A binder for this site on the Fe-S metabolism associated domain-containing protein from Verrucomicrobiota faces a mixed chemical problem: a patch of leucine, valine and proline lies among arginines, hydroxyls and exposed backbone, and covering it means displacing water from those polar neighbours. Every structure and outcome here is computed, and none comes from an assay.

The target sequence is: MNLDTRLQALTDDLAPIDDLQERLSLVVDRARRCPPLPAETRVDAHRVLGCISAVWLTAELRDGRLHFHADADSPLVRGLVVFLADFFNDRPPAEIAASETDPLAALDLLKNLSPTRRNGLTAVRQRIRALALALA

The starting design, an 80-residue helical minibinder, is: MEEAKRAVRELVEKYGDDLETLVGALNDLLEFLMRMANDPENTTPAERREYNNMALAVEVQKDNYRDALMAKLRREGKSQ

Predicted complex (target, then binder):
Amino acid sequence: MNLDTRLQALTDDLAPIDDLQERLSLVVDRARRCPPLPAETRVDAHRVLGCISAVWLTAELRDGRLHFHADADSPLVRGLVVFLADFFNDRPPAEIAASETDPLAALDLLKNLSPTRRNGLTAVRQRIRALALALA
Amino acid sequence: MEEAKRAVRELVEKYGDDLETLVGALNDLLEFLMRMANDPENTTPAERREYNNMALAVEVQKDNYRDALMAKLRREGKSQ
Repeated sequence: MNLDTRLQALTDDLAPIDDLQERLSLVVDRARRCPPLPAETRVDAHRVLGCISAVWLTAELRDGRLHFHADADSPLVRGLVVFLADFFNDRPPAEIAASETDPLAALDLLKNLSPTRRNGLTAVRQRIRALALALA
Repeated sequence: MEEAKRAVRELVEKYGDDLETLVGALNDLLEFLMRMANDPENTTPAERREYNNMALAVEVQKDNYRDALMAKLRREGKSQ
């Protein structure tokens, strides 16, 4: 499923949920199923610059498709960065690098967040593009 | 179970002009809610889900007041 179709499916799934707090809760709840990163991967080399709380992001290429792994120190940020990483997972690097989609913005998940929090999550999105470019 | 939204309103009413104390109090509330959300010996799964939802809402509010505090400190020349 390409990224555009994946976004439409998520948009349709969230369409009946107007309450922004409820939308955040669903996204963060899904992220609880993702195990934490091992301590050896939560190192400075994997830190996303521009985030005030610690965010780690790694990428690996398997069978021509990227797989991102994310973790963070705060429950809010962790839920959002895991969701963001999962949105881009299992796609060719060239597709990810060419995408201009920010699924957090497109699904209206940033609206109630502080400006500092929004800026940090934008930095994570840009790191995903940078990693995809490097591995294309 | 506590009413976290009521607790946030009471903290804002009590400390609204003292942003540093307010942010600290909201952080303390967040930490309490997270401890409850991770305490299966004393909570049901439904209670833990409620604590997680409350913690998320408190963190959103804490982040907004933290930004306001930092903006105030910059205006006053106190951001270090």

The binder works mainly through its third helix. Leu56 and Val60 lie on the hydrophobic patch, while Glu59, Asp63, Asn64 and Asp67 reach the target's stretch from Asn112 to Arg117. Helix 2 adds Met34, against target Pro75. All swaps are in the binder.

The first mutant is Leu56→Phe + Asp63→Leu. Leu56 rests against target Leu24, Ser25, Val28 and Leu76, and Asp63 forms a salt bridge with target Arg117. The pair is predicted to bind far worse, with no reliable placement on the target. Crowding by the ring, loss of the charge pair, or both could be responsible.

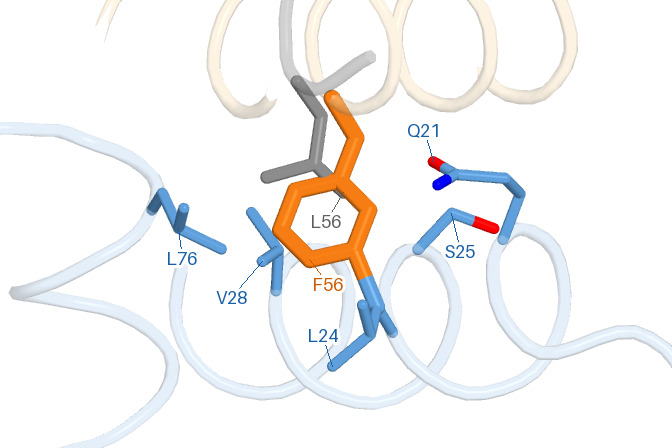
Leu56→Phe beside target Leu24, Val28 and Leu76, with the old side chain gray, the new one orange and target residues blue. Dashes in these pictures mark polar contacts in a single prediction; the text goes by what most predictions agree on, which may be fewer bonds.

Asp63→His + Asp67→His replaces the partner of target Arg117 and the aspartate that hydrogen-bonds to target Ser114 and Thr116. This is a much poorer predicted binder than the start. No dependable complex emerges, perhaps because mostly neutral imidazoles cannot stand in for carboxylates against a positive surface rich in donors.

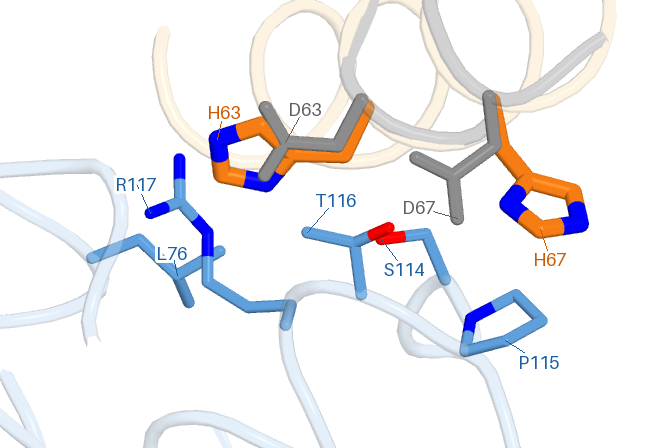
Asp63→His + Asp67→His, overlaid on the earlier design's pose, near target Ser114, Thr116 and Arg117.

Leu56→Ile + Ala57→Tyr changes the leucine on the hydrophobic patch and an alanine that only grazes target Gln21. The mutant is predicted to bind better and becomes the best design so far. Ile56 keeps target Leu24, Val28 and Leu76 and trades Ser25 for Pro75, while Tyr57 lies against Gln21. Either the more nonpolar seat or the added ring surface could explain the gain.

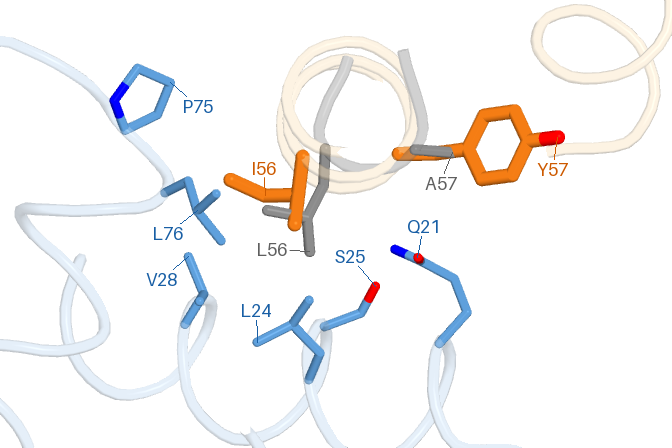
Leu56→Ile + Ala57→Tyr with target Gln21, Leu24, Val28, Pro75 and Leu76.

Asn53→Ala trims a side chain that now only brushes target Gln21, Ser25 and Asp29. The result is a better predicted binder, and the swap is kept. Ala53 hardly meets the target, but binder Asn38 gains a hydrogen bond to target Arg32 as binder Asn52 loses one, and binder Arg48 no longer sits near that like charge. The benefit may therefore be indirect, through a resettling of the interface.

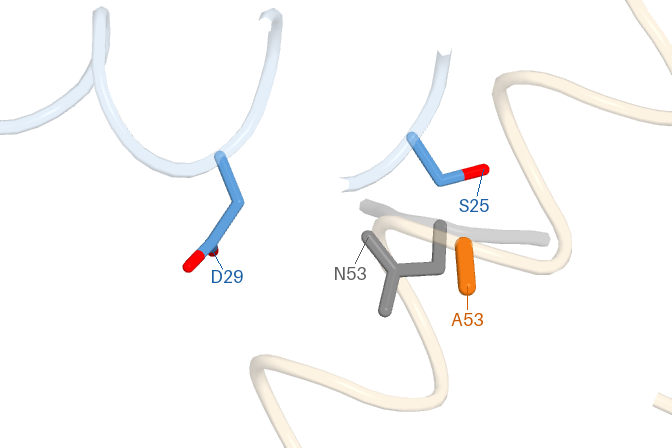
Asn53→Ala opposite target Ser25 and Asp29.

Asp63→Glu lengthens the acid that leans on target Arg117 and pairs with its charge. Predicted binding is far worse, and the binder finds no convincing position. Since the charge is unchanged, the carboxylate's reach is probably what matters.

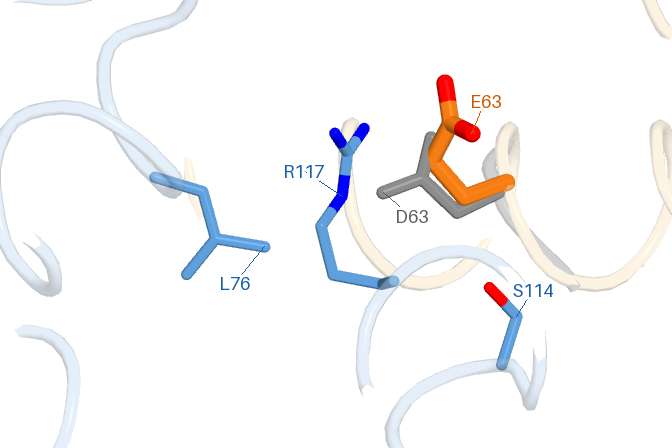
Asp63→Glu near target Leu76, Ser114 and Arg117.

Asn64→Gln extends an amide that rests on target Ser114. The mutant is predicted to bind about as well as the best design so far, so Asn64 stays. Glutamine keeps that contact and hydrogen-bonds to the backbone of target Asn112, a gain that its extra flexibility may cancel.

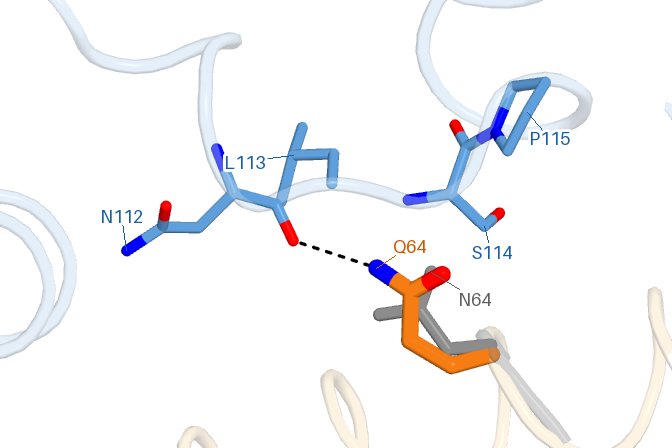
Asn64→Gln alongside target Asn112, Leu113, Ser114 and Pro115.

Met34→Phe + Ile56→Tyr puts rings at two positions touching target Pro75, with Ile56 also covering target Leu24, Val28 and Leu76. It is a far poorer predicted binder, without a trustworthy docked structure. Both mutants with an aromatic residue at binder position 56 fare this way, suggesting limited room, though each carries a second swap.

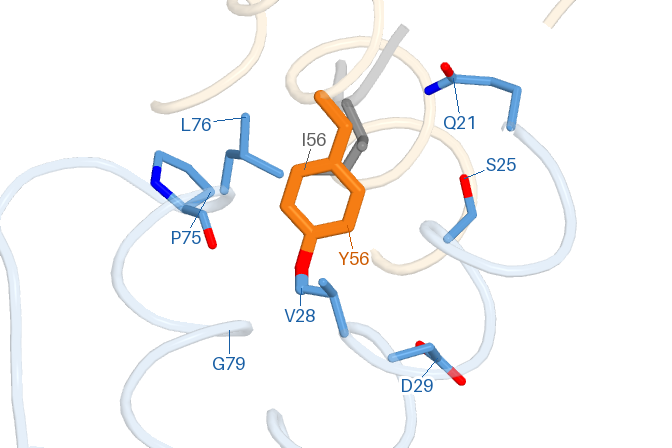
Ile56→Tyr among target Ser25, Val28, Pro75 and Leu76.

Asp63→Tyr exchanges the acid paired with target Arg117 for a phenol. This mutant is predicted to bind much worse, and its placement is uncertain. Tyrosine can stack with arginine, but here that apparently cannot replace a compact negative charge.

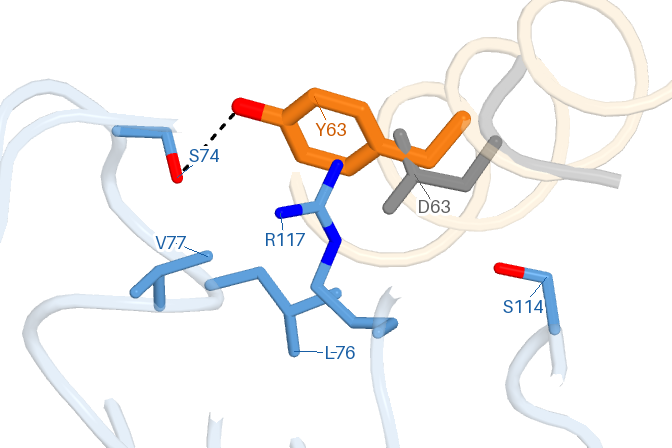
Asp63→Tyr with target Ser74, Leu76, Ser114 and Arg117.

On helix 2, Asn38→Ser shortens the residue that hydrogen-bonds to target Arg32. The mutant is a poorer predicted binder. Serine makes no lasting contact, presumably for lack of reach, and binder Arg48 is again close to the positive charge of Arg32.

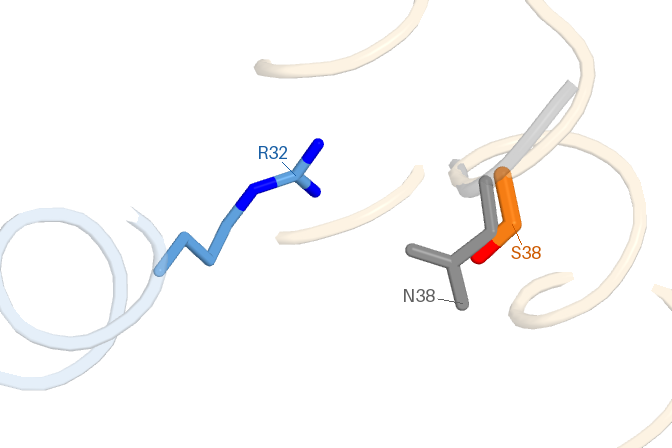
Asn38→Ser facing target Arg32.

Asp67→Tyr replaces a carboxylate that hydrogen-bonds to both the side chain and backbone of target Thr116. Binding is predicted to be worse. The ring settles against target Ser114 and Pro115, while binder Asn64 loses its contact with Ser114. The new packing seems not to repay the lost bonds at the start of a target helix, where free backbone NH groups welcome an acid.

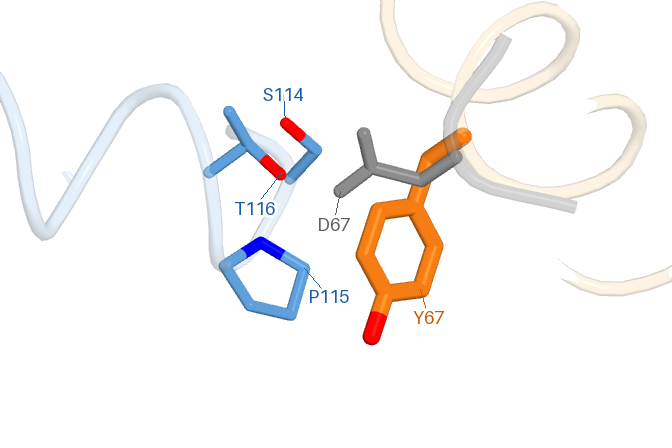
Asp67→Tyr beside target Ser114, Pro115 and Thr116.

Met34→Leu + Arg49→Lys alters a residue lying on target Pro75 and one that just skims target Asp29. Predicted binding is essentially unchanged, and neither swap is carried forward. Each new side chain makes the same contact as the old one, which suggests that these positions tolerate similar chemistry.

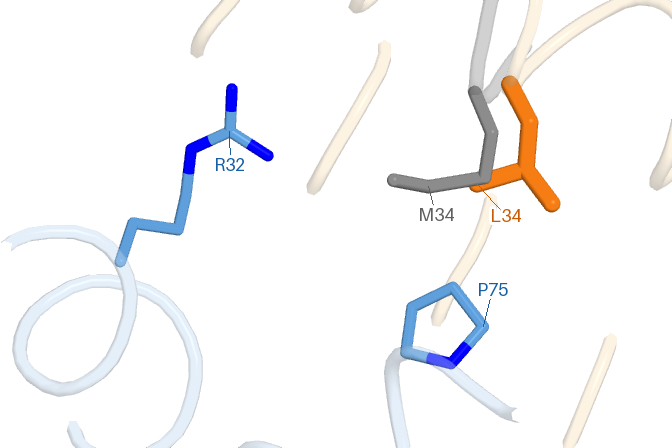
Met34→Leu near target Arg32 and Pro75.

Glu59→Asp shortens a busy side chain: it hydrogen-bonds to target Ser74 and the Leu76 backbone, lies against Leu76, and forms a salt bridge with Arg117. The mutant is predicted to bind far worse. Aspartate nonetheless keeps those polar links, packing against target Pro75 instead of Leu76. Further along, binder Asn64 leaves target Ser114 and binder Asp67 loses its bond to the Thr116 backbone, so the shorter acid may hold its partners only by pulling the helix out of place.

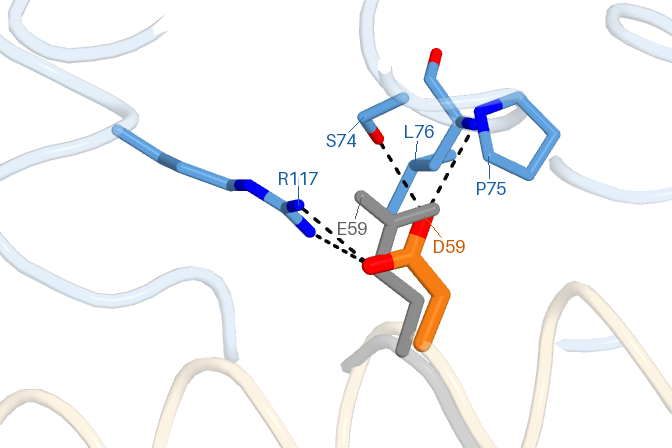
Glu59→Asp with target Ser74, Pro75, Leu76 and Arg117.

Ala37→Asp + Ile56→Leu changes an alanine whose backbone hydrogen-bonds to target Arg32, along with the isoleucine on the hydrophobic patch. Together they give a poorer predicted binder. Asp37 forms a salt bridge with Arg32, but binder Asn38 loses its bond there, and Leu56 touches target Ser25 in place of Leu24. Competition for the arginine or a less snug hydrophobic fit could each contribute.

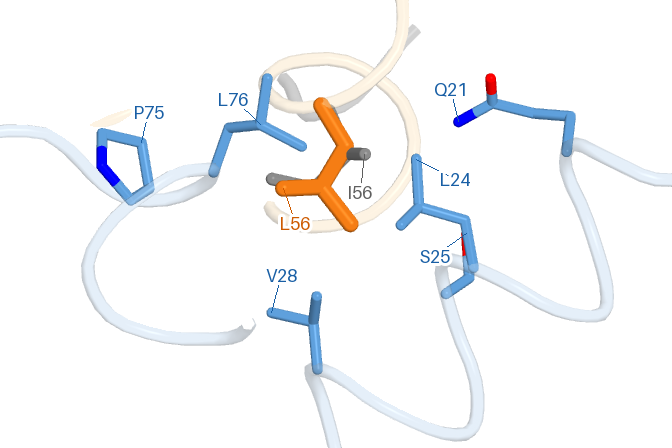
Ile56→Leu against target Leu24, Ser25, Val28, Pro75 and Leu76.

Arg66→Lys modifies the residue resting on the target's Ile52, in a loop. It is predicted to bind about equally well, and Arg66 is retained. Lysine has no persistent partner, implying that this loop contact is worth little.

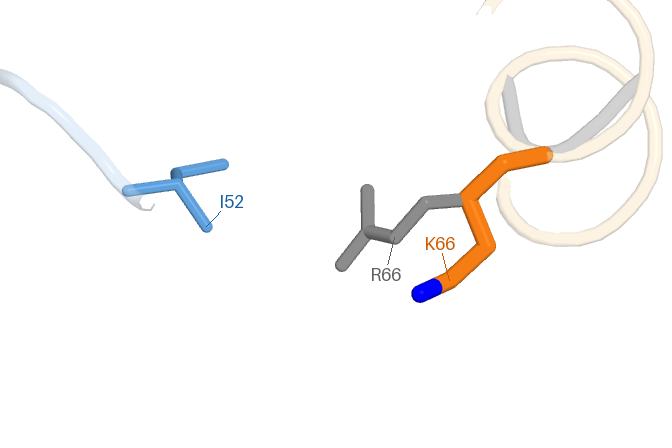
Arg66→Lys near target Ile52.

Asn52→Trp + Val60→His enlarges binder Asn52, which lies against target Arg32, and Val60, which lightly touches target Gln21, Leu24, Leu76, Asn112 and Leu113. The outcome is a much poorer predicted binder with no well-defined binding mode. The indole may be too large, or the polar imidazole ill-suited to its leucine neighbours; the mutant cannot separate the two.

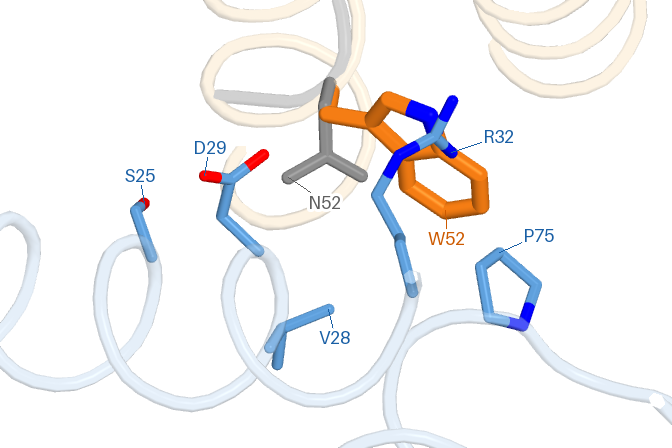
Asn52→Trp, overlaid on the earlier design's pose, by target Val28, Asp29 and Arg32.

Ala53→Thr + Val60→Met adds bulk at two loose contacts, one by target Ser25 and the other by the target's leucines and Asn112. Predicted binding is far worse. Thr53 does meet Ser25, and Met60 reaches target Leu24, Asn112 and Leu113, but binder Asn64 comes off Ser114, and binder Arg66 replaces Lys62 near the like charge of target Arg117. The larger side chains may wedge the helix away from its preferred seat.

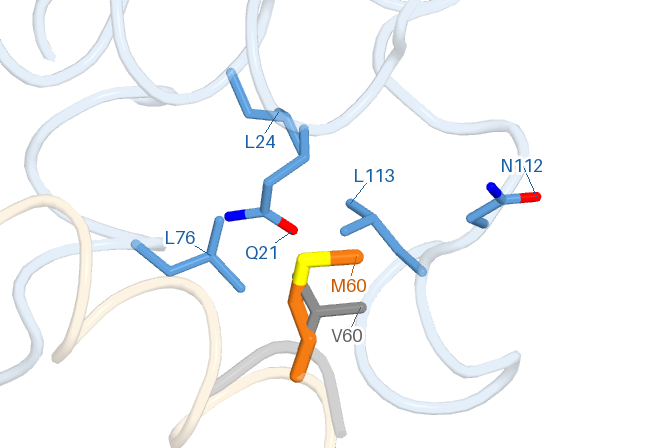
Val60→Met among target Leu24, Leu76, Asn112 and Leu113.

Asn52→Phe puts a phenyl ring where the binder's amide lies against target Arg32. This mutant is predicted to bind better and is kept. Phe52 spreads across target Val28, Asp29 and Arg32, and binder Val60 regains its packing with target Leu76. The ring probably extends the hydrophobic contact while giving the arginine a flat face to lie against.

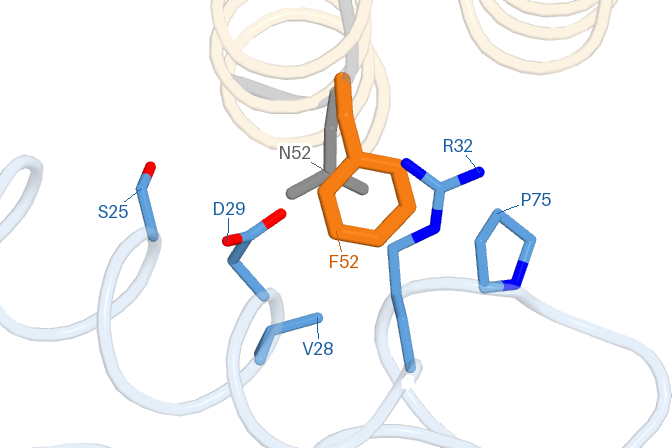
Asn52→Phe with target Val28, Asp29, Arg32 and Pro75.

The best design overall carries Asn52→Phe + Asn53→Ala + Leu56→Ile + Ala57→Tyr and is a far better predicted binder than the start.

Its sequence is: MEEAKRAVRELVEKYGDDLETLVGALNDLLEFLMRMANDPENTTPAERREYFAMAIYVEVQKDNYRDALMAKLRREGKSQ

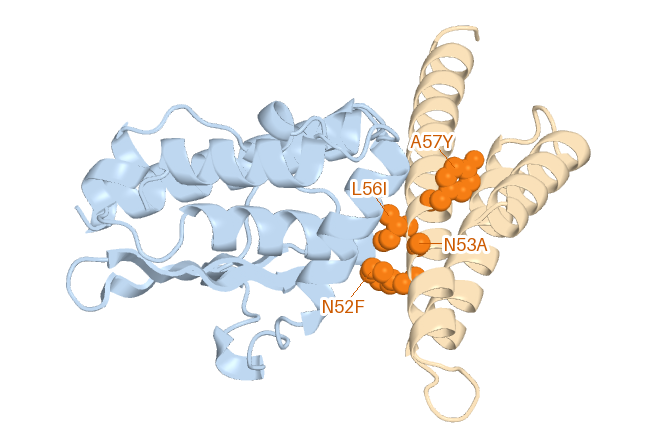
The whole final complex, with the target pale blue, the binder pale orange and side chains that differ from the start as orange spheres.

For this target, the predictions favor a helix that combines precisely placed acids with well-fitted nonpolar side chains. The binder needs glutamate at 59 for target Ser74, Leu76 and Arg117, aspartate at 63 for Arg117, and aspartate at 67 for Thr116. Charge alone is not enough, since one methylene more at 63 or less at 59 makes predicted binding far worse.

On and around the hydrophobic patch, they favor binder Phe52, a small alanine at 53, and Ile56 with Tyr57, a pair whose shares of the gain are unresolved. Helix 2 does best with Asn38 reaching target Arg32, while binder positions 34, 49, 64 and 66 accept conservative swaps. Avoid removing or resizing the key acids and shortening Asn38. Rings at 56 and larger residues at 60 also deserve caution, although that evidence comes only from double mutants.